# Substitutions in a minibinder for an AcrR family regulator

The target is a DNA-binding transcriptional regulator of the AcrR family from Actinomycetes.

Target sequence: MTMQPGTDSPSRQRRRRADARRNRERVLEVARAAYATEGPSVSVHEIARRAGVGNGTVGRHFPTKEALLAAVVRHRLAELVGYARELSSTTDAGTAFFKYFAIMVREGAADRSFVDTLAGSGMITAAMAAGPEYDFRGALASLLASAKAAGTVRADVDVADVEALAVGCMTRRSDRGDHSARERLVEVVSEGFRPRHA

Starting binder sequence: MPYLEFLFRASAVSVIEHSEDSAKNPNLTKKQLETIIKKLKDVLKNSEFFIKTSEEPEIFEEIKKKAEELIKIFEERLKNL

The predicted pose of the binder on its target:
Amino acid sequence: MTMQPGTDSPSRQRRRRADARRNRERVLEVARAAYATEGPSVSVHEIARRAGVGNGTVGRHFPTKEALLAAVVRHRLAELVGYARELSSTTDAGTAFFKYFAIMVREGAADRSFVDTLAGSGMITAAMAAGPEYDFRGALASLLASAKAAGTVRADVDVADVEALAVGCMTRRSDRGDHSARERLVEVVSEGFRPRHA
Amino acid sequence: MPYLEFLFRASAVSVIEHSEDSAKNPNLTKKQLETIIKKLKDVLKNSEFFIKTSEEPEIFEEIKKKAEELIKIFEERLKNL
């Protein structure tokens, strides 16, 4: 005699998958904030507690701090690609690249500490991800190409130039109390992307 | 992996610039020198990884060269304390 006490309807299974995804995202966001403000000493178990997610569940998905950090970086990468896709669908082609450039600089400046932790641990390869939702350079290239076609970005700028300029903006020193320096540099660089006529 | 390369470039540039500023300070302690050297050696190790894996290895070769030059400077100062 076989009992079927755990037969789930499709609706209950969808709710379970949604809850699990929401829990994972909550854990990753709590981890990102904790590592940014308190550093890498915060334990996986403490992060699970703050996120309101069971220690057993989090421990199975993230058995080490390094695994959790790699997942945070991959999640951030997917968010950045998602921002590019959202801008592509909701924003004028001539404008979307400029908005994304500002986002890249802001988010990259905030995310820089994760790579220091991963680099020091030798776990850079654990943060690697494949697939279209992780294709950051492809997303950037697509927005740049659209802006060039719209006539708002000069034809002779390529993705490597944009990345180099973004690095420059991200590393702008503001130790002299100038808290708007990075934003000002983004504005200066963004104006430099525009076509000029002799 | 362009995003991790992108973040590493920014981190490495920052370490190199802070180290260049620190080189101007004649009064660094032993602990400060050791900390700077460790950060530069981490930059060097990770540059070697990206030289092998990047589509643009010349970027990371330049970072490696600067880190090596700075390591020499700070190791000499540490030796002469």
């Amino acid at each position: 005699m076989t009992m079927q006490p755990g037969t789930d309807s499709p609706s209950r299974q969808r709710r379970r998958r949604a809850d699990a995804r929401r829990n994972r995202e909550r854990v990753l966001e709590v981890a990102r904030a904790a590592y940014a403000t308190e550093g890498p000493s915060v334990s996986v178990h403490e992060i699970a507690r703050r996120a309101g997610v069971g220690n057993g569940t989090v421990g199975r998905h993230f058995p080490t701090k390094e695994a959790l950090l790699a997942a945070v970086v991959r999640h951030r990468l997917a968010e950045l690609v998602g921002y590019a896709r959202e801008l592509s669908s909701t924003t004028d082609a001539g404008t979307a690249f400029f908005k994304y450039f500002a986002i890249m600089v802001r988010e990259g400046a905030a995310d820089r500490s994760f790579v220091d932790t991963l680099a020091g641990s030798g776990m850079i390869t654990a943060a690697m991800a494949a697939g279209p939702e992780y294709d950051f350079r492809g997303a950037l290239a697509s927005l740049l190409a659209s802006a060039k076609a719209a006539g708002t970005v000069r034809a002779d700028v390529d993705v490597a130039d944009v990345e180099a300029l973004a690095v420059g903006c991200m590393t702008r020193r503001s130790d002299r109390g100038d808290h708007s320096a990075r934003e000002r540099l983004v504005e200066v660089v963004s104006e430099g992307f525009r076509p000029r006529h002799a | 992996m362009p995003y991790l390369e992108f973040l590493f470039r920014a981190s490495a540039v920052s370490v190199i610039e802070h180290s260049e500023d620190s080189a101007k300070n004649p009064n660094l302690t032993k602990k400060q020198l050791e900390t700077i050297i460790k950060k530069l050696k981490d930059v060097l190790k990770n540059s070697e990884f990206f030289i092998k894996t990047s589509e643009e290895p010349e970027i990371f070769e330049e970072i490696k060269k600067k880190a090596e030059e700075l390591i020499k400077i700070f190791e000499e100062r540490l030796k002469n304390l």

All structures and outcomes here reflect a prediction model's view of the interface, not laboratory measurement.

## A10K

With A10K, predicted binding goes down sharply relative to the starting design. Binder Ala10, in helix 1, lies against target Arg112 and Met170, whereas the lysine variant cannot be placed reliably on the target. A long, positive side chain probably fits poorly in a small space beside an arginine. The starting design remains the incumbent.

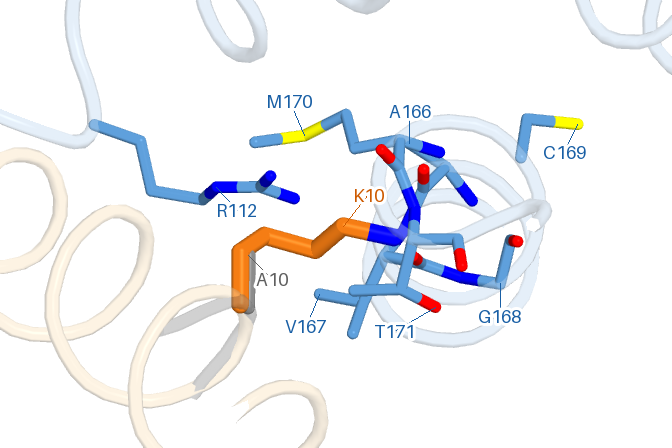
A10K overlaid on the earlier pose near target Arg112 and Met170, with the old side chain gray, the new one orange and target residues blue. Throughout, dashed lines are the polar contacts of just the one model drawn; the discussion ignores those that don't recur across predictions.

## F6A

The F6A substitution greatly reduces predicted affinity. In helix 1, binder Phe6 rests on target Met104, Glu163, Ala166, Val167 and Met170. With alanine, no dependable complex emerges, suggesting that this largely nonpolar patch needs a bulky group to cover it. Phe6 stays.

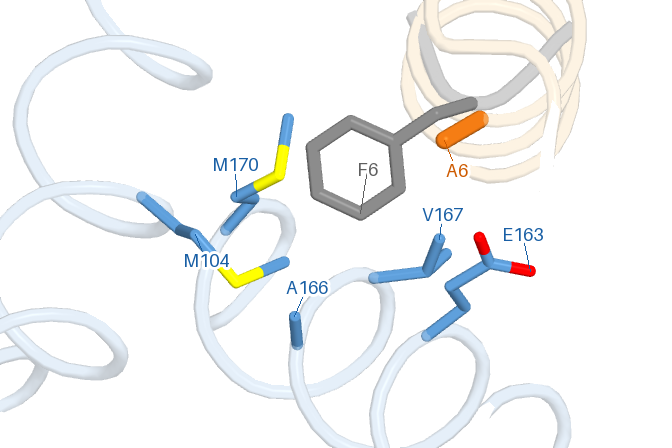
F6A overlaid on the earlier pose, with target Met104, Val167 and Met170.

## P2T

If P2T is introduced, binding is predicted to improve. Binder Pro2, in the N-terminal loop, has no persistent contact with the target, and threonine only grazes target Phe136. So slight a contact hardly explains the gain, although removing proline may let the backbone settle differently. This variant becomes the incumbent.

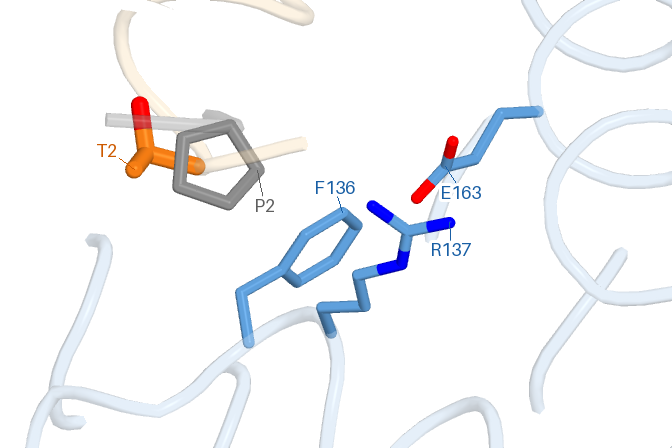
P2T with target Phe136, Arg137 and Glu163.

## Y3L, L4E and F49K

For this binder, Y3L, L4E and F49K together severely hinder predicted binding. Binder Tyr3 contacts target Leu77, Leu80 and Phe136 and hydrogen-bonds to Asp111. Binder Leu4 meets target Ile124, Ala127 and Met128, while Phe49, in binder helix 2, covers target Thr125 and Met128. The variant's placement is uncertain. Putting charges on this nonpolar surface is a plausible cause, but no substitution is isolated, and none is kept.

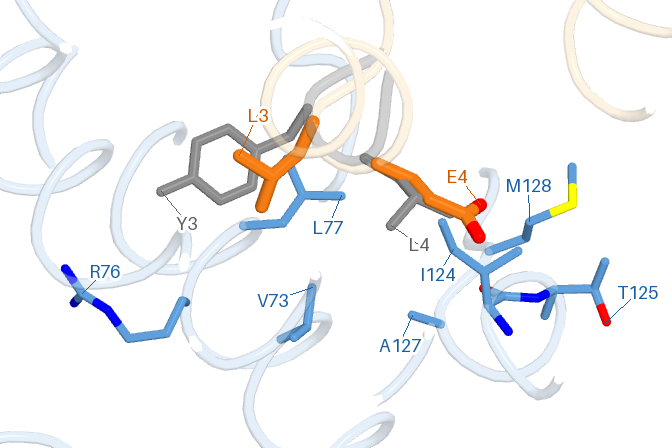
Y3L and L4E overlaid on the earlier pose, with target Leu77, Ile124 and Met128.

## Y3A, A10L and D42T

For the variant with Y3A, A10L and D42T, the predicted result is a large loss relative to the incumbent. No reliable binding arrangement is found. Alanine at binder position 3 may leave target Leu77, Leu80 and Phe136 uncovered, and leucine at 10 may crowd target Met170. Binder Asp42, in helix 2, only brushes target Ala119 and Gly120 beforehand. The effects cannot be separated, and the incumbent stands.

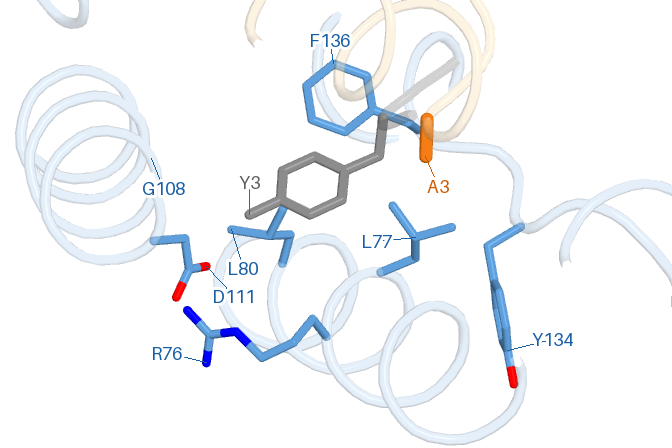
Y3A with target Leu77, Leu80, Asp111 and Phe136.

## M1I, S11P and N46S

Predicted binding falls steeply with M1I, S11P and N46S, and the complex is no longer well defined. In the incumbent, binder Met1 hydrogen-bonds through its backbone to target Glu163, binder Ser11 bonds to target Asp116, and binder Asn46 bonds to the backbone of target Ala119. Proline could distort helix 1, and serine may be too short to replace Asn46, though neither is tested alone. All three are discarded.

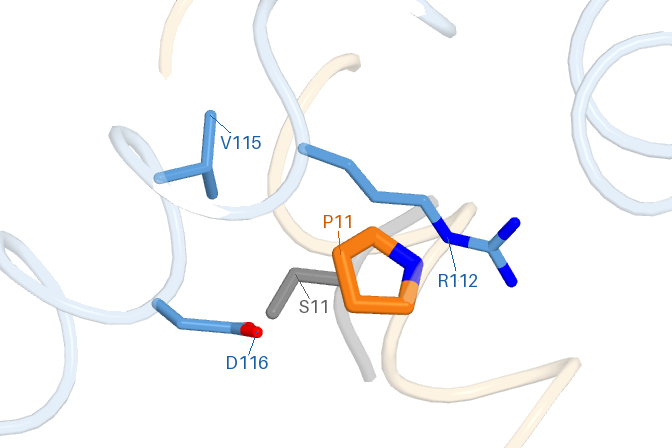
S11P with target Arg112, Val115 and Asp116.

## Y3F, L4M and L7E

The Y3F, L4M and L7E substitutions jointly cause a large drop in predicted affinity, with no trustworthy pose. The first two keep ring or nonpolar character. The third alters binder Leu7, which lies in helix 1 against target Gly108, Asp111 and Val115. A glutamate beside that aspartate could be repelled, making it the likeliest, though unproven, cause. The incumbent is unchanged.

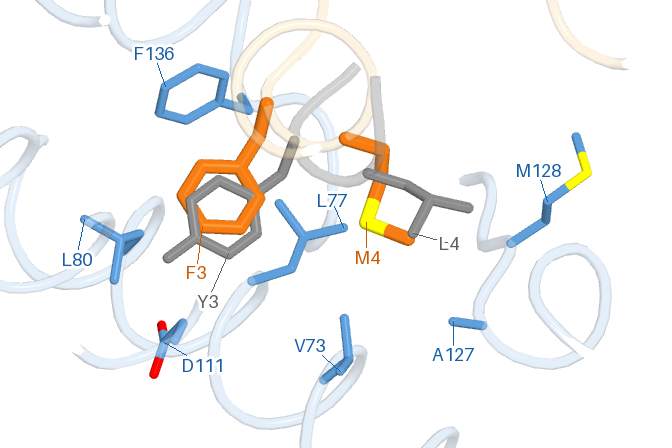
Y3F and L4M overlaid on the earlier pose, with target Leu77, Asp111, Met128 and Phe136.

## T2F, S11Y and E17Q

If T2F, S11Y and E17Q are introduced, binding is expected to improve. Binder Phe2 reaches target Met128 and Pro132. Where binder Ser11 touched target Arg112, tyrosine lies across Val115, Asp116 and Ala119 and retains the hydrogen bond to Asp116. Binder Gln17, like the glutamate before it, only skims target Thr171 and Arg173.

Elsewhere, binder Lys39 gains a salt bridge to target Asp116, and binder Asp42 replaces Asn46 in packing against target Ala119. The added aromatic coverage may explain the gain, but credit belongs to the set, which forms the new incumbent.

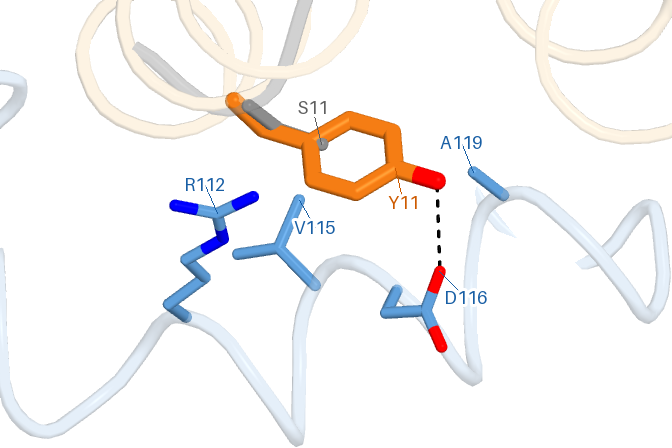
S11Y with target Arg112, Val115, Asp116 and Ala119.

## F6Y, A10P and F50L

Together, F6Y, A10P and F50L strongly hinder predicted binding, leaving the binder without a convincing position. Tyrosine brings a hydroxyl to the largely nonpolar site of binder Phe6. Proline interrupts helix 1 where binder Ala10 now meets target Val167 and Met170. Leucine shrinks binder Phe50, which covers target Ile124 and Met128 from helix 2. Any of these could contribute, and none is retained.

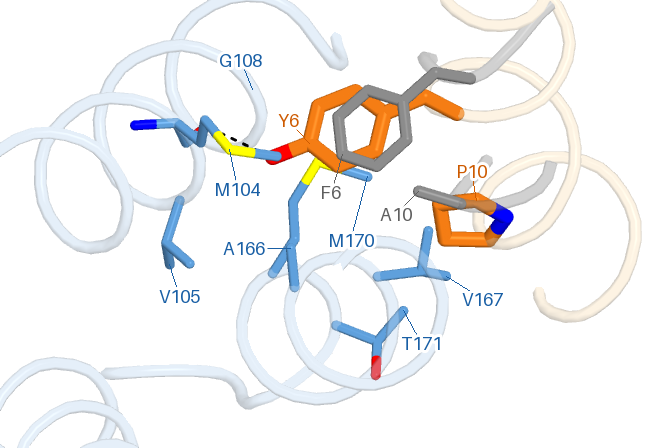
F6Y and A10P with target Met104, Val167 and Met170.

## F8W, A10L and N46F

For the F8W, A10L and N46F variant, the computed result is a large loss against the incumbent. Its docking is unresolved. Each substitution adds bulk: at binder Phe8 beside target Ile124, at binder Ala10 beside target Val167 and Met170, and at binder Asn46, whose side-chain bond to the target Ala119 backbone phenylalanine cannot make. Crowding is a reasonable inference, and the incumbent stays.

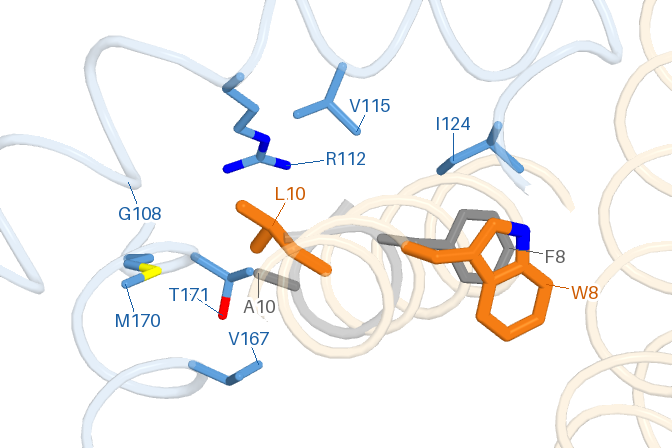
A10L and F8W with target Ile124, Val167 and Met170.

## F8W

With F8W alone, predicted binding goes down. Tryptophan in binder helix 1 still touches target Ile124, but binder Asp42 and Asn46 lose their packing and hydrogen bond, respectively, at target Ala119. The larger ring may nudge helix 2 away. This loss is milder than the preceding one, implying that A10L, N46F or both add a further cost. Phe8 is kept.

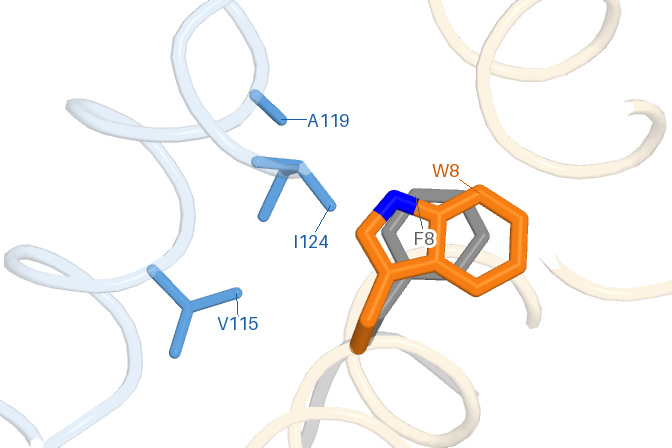
F8W with target Val115, Ala119 and Ile124.

## L4N, L7N and S14A

The L4N, L7N and S14A substitutions greatly reduce predicted affinity, and no credible complex results. Binder Leu4 now sits among target Val73, Leu118, Ile124, Ala127 and Met128, and binder Leu7 lies against target Val115. Polar asparagines probably suit these surroundings poorly. Alanine also removes the hydrogen bond from binder Ser14 to target Arg112. The individual costs are unknown, and the set is dropped.

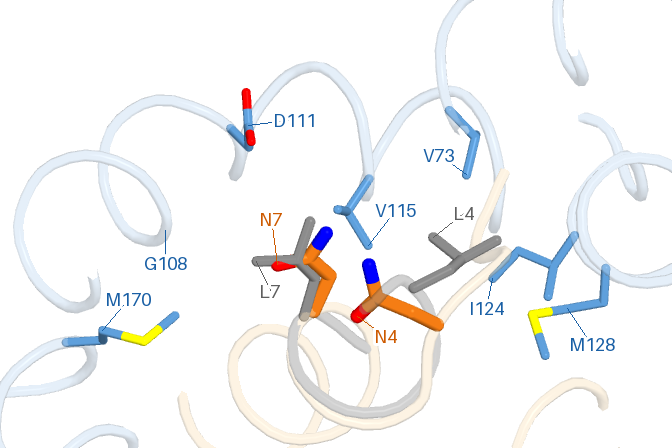
L7N and L4N overlaid on the earlier pose, with target Val73, Val115, Ile124 and Met128.

## L7T, Q17E and K38H

If L7T, Q17E and K38H are introduced, binding is predicted to weaken greatly. Binder Thr7 only grazes target Gly108, Val115 and Met170, replacing leucine's closer fit. Binder positions 17 and 38 lose faint contacts with target Arg173 and Gly120, respectively. Binder Leu4 and Phe6 also lose target Ile124 and Phe136, despite new contacts at binder Met1 and Asn46. Looser packing around position 7 is a plausible explanation, though it is not isolated. The incumbent holds.

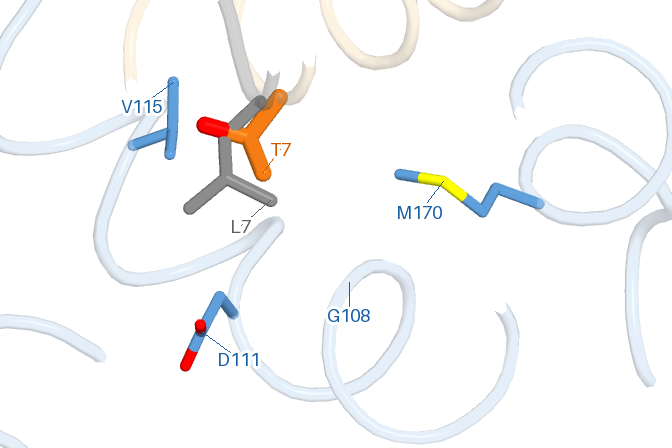
L7T with target Gly108, Asp111, Val115 and Met170.

## E56I

For this binder, E56I hinders predicted binding. Binder Glu56, in a loop, forms a salt bridge with target Arg137 while lying near the like-charged Glu163. Isoleucine removes both interactions and makes only marginal contact with Arg137. The attraction apparently outweighs the repulsion, and Glu56 remains.

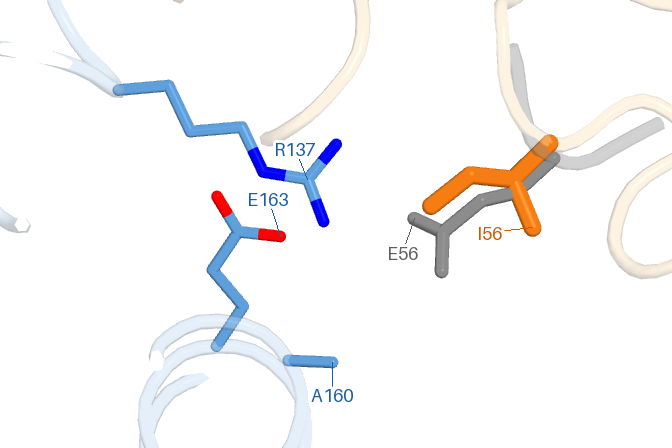
E56I with target Arg137, Ala160 and Glu163.

## R9K

For the R9K variant, the predicted result is a large loss relative to the incumbent. Binder Arg9, in helix 1, lies along target Ala164 and Val167, whereas lysine forms a salt bridge with target Glu163. Binder Phe2 gains contacts with target Leu140 and Glu163, but binder Glu5 approaches the same acidic residue and binder Phe6 loses target Phe136. Arginine's packing may matter more than the new charge pair, although the contacts do not fully explain so large a loss. Arg9 is retained.

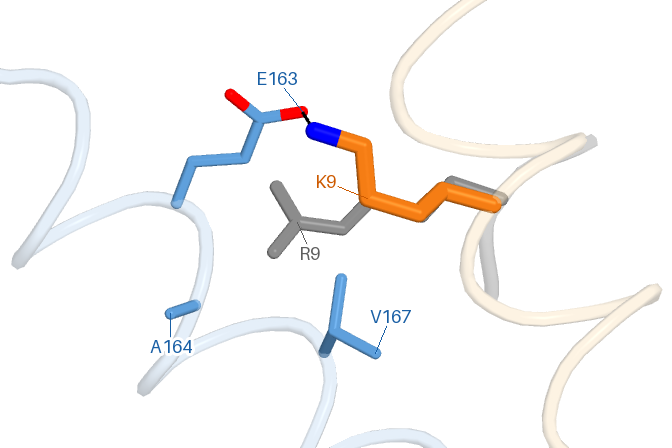
R9K with target Glu163, Ala164 and Val167.

## F2T, Y3L and E56D

With F2T, Y3L and E56D, predicted binding goes up. Binder Thr2 gives up target Met128 and Pro132 for light contact with Glu133 and Phe136. Binder Leu3 keeps target Leu77, Leu80 and Phe136 but loses Arg76 and the hydrogen bond to Asp111. Binder Asp56 preserves the salt bridge to target Arg137, and its shorter side chain no longer lies close to Glu163.

Relief of that repulsion may help, but the contacts explain the gain only partly, since binder Leu4 and Leu7 also lose some packing. All three substitutions enter the incumbent. The tolerance of Leu3 here suggests that L4E or F49K drove the earlier loss involving Y3L.

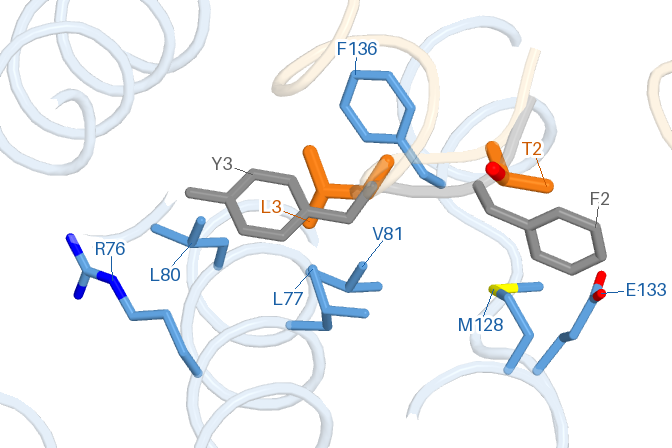
Y3L and F2T with target Leu77, Leu80, Glu133 and Phe136.

## F6K

The F6K substitution sharply reduces predicted affinity, and the binder has no reliable placement. Lysine could in principle pair with target Glu163, but it replaces a ring that also covers target Met104, Phe136, Ala166, Val167 and Met170. As with F6A, the site appears to need a large nonpolar group. Phe6 stays.

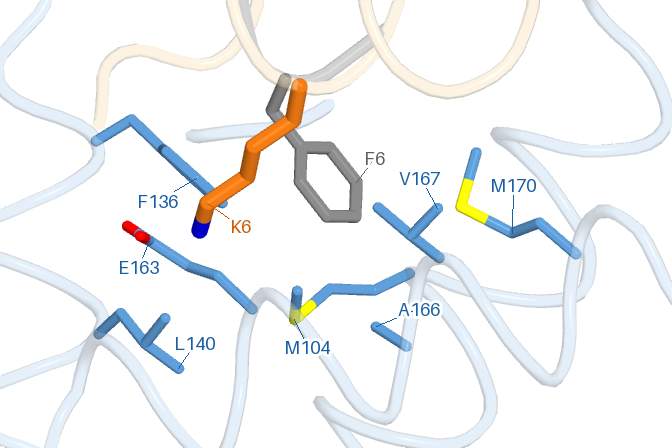
F6K overlaid on the earlier pose, with target Met104, Phe136, Glu163 and Met170.

## Y11F, S14E and F50W

If Y11F, S14E and F50W are introduced, binding is expected to weaken. Binder Phe11 keeps tyrosine's packing but cannot hydrogen-bond to target Asp116. Binder Glu14 replaces serine's hydrogen bond to target Arg112 with a salt bridge, and binder Trp50 reaches target Met128 as well as Ile124. These and other added contacts bring no net benefit. The missing hydroxyl at position 11 may be responsible, but it is not tested alone. The incumbent is retained.

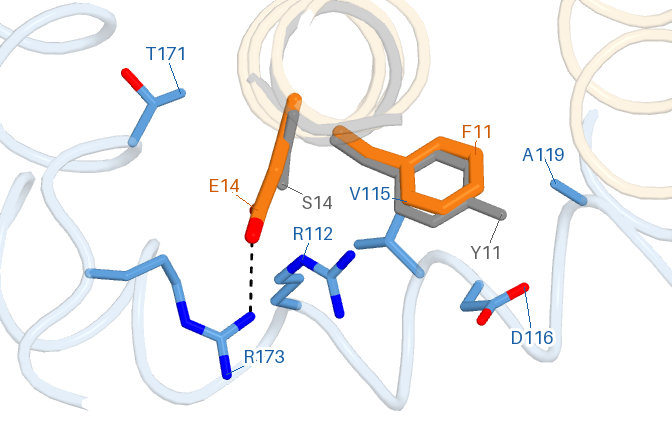
Y11F and S14E with target Arg112, Val115, Asp116 and Ala119.

## Final design

The best design carries P2T, Y3L, S11Y, E17Q and E56D. Its predicted binding is far better than that of the starting design, and its interface is modelled with confidence.

Final binder sequence: MTLLEFLFRAYAVSVIQHSEDSAKNPNLTKKQLETIIKKLKDVLKNSEFFIKTSEDPEIFEEIKKKAEELIKIFEERLKNL

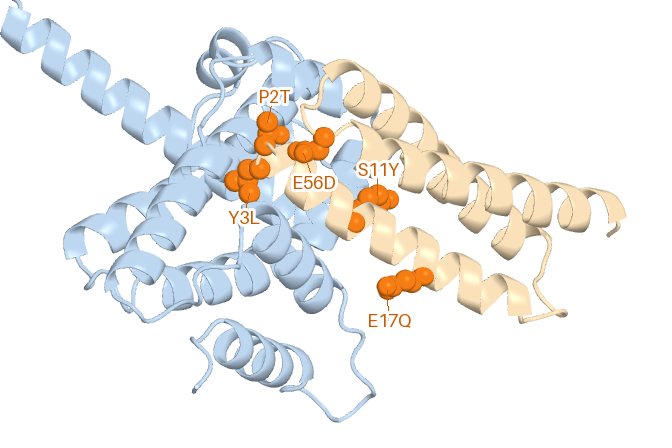
The final complex, with the target pale blue, the binder pale orange and side chains that differ from the start shown as orange spheres.

## What the predictions favor

The predictions favor a nonpolar face on binder helix 1. The clearest evidence, from single substitutions, supports Phe6 on the target patch around Met104, Val167 and Met170, a small Ala10 beside it, arginine over lysine at 9, and phenylalanine over tryptophan at 8. Combined variants suggest keeping leucines at binder positions 3, 4 and 7, although position 3 also accepts tyrosine. In helix 2, binder Phe49 and Phe50 cover target Ile124, Thr125 and Met128.

Polar contacts surround this face. Binder Tyr11 and Lys39 engage target Asp116, binder Ser14 bonds to target Arg112, binder Asp21 pairs with target Arg173, and binder Asn46 bonds to the target Ala119 backbone. An acidic residue at binder position 56 is favored opposite target Arg137, with aspartate keeping clear of Glu163. At binder position 2, threonine is preferred to proline.

The predictions disfavor charged or polar replacements on the nonpolar face, extra bulk at binder position 10 and proline within helix 1. A new salt bridge does not by itself improve predicted binding, especially where it displaces existing packing.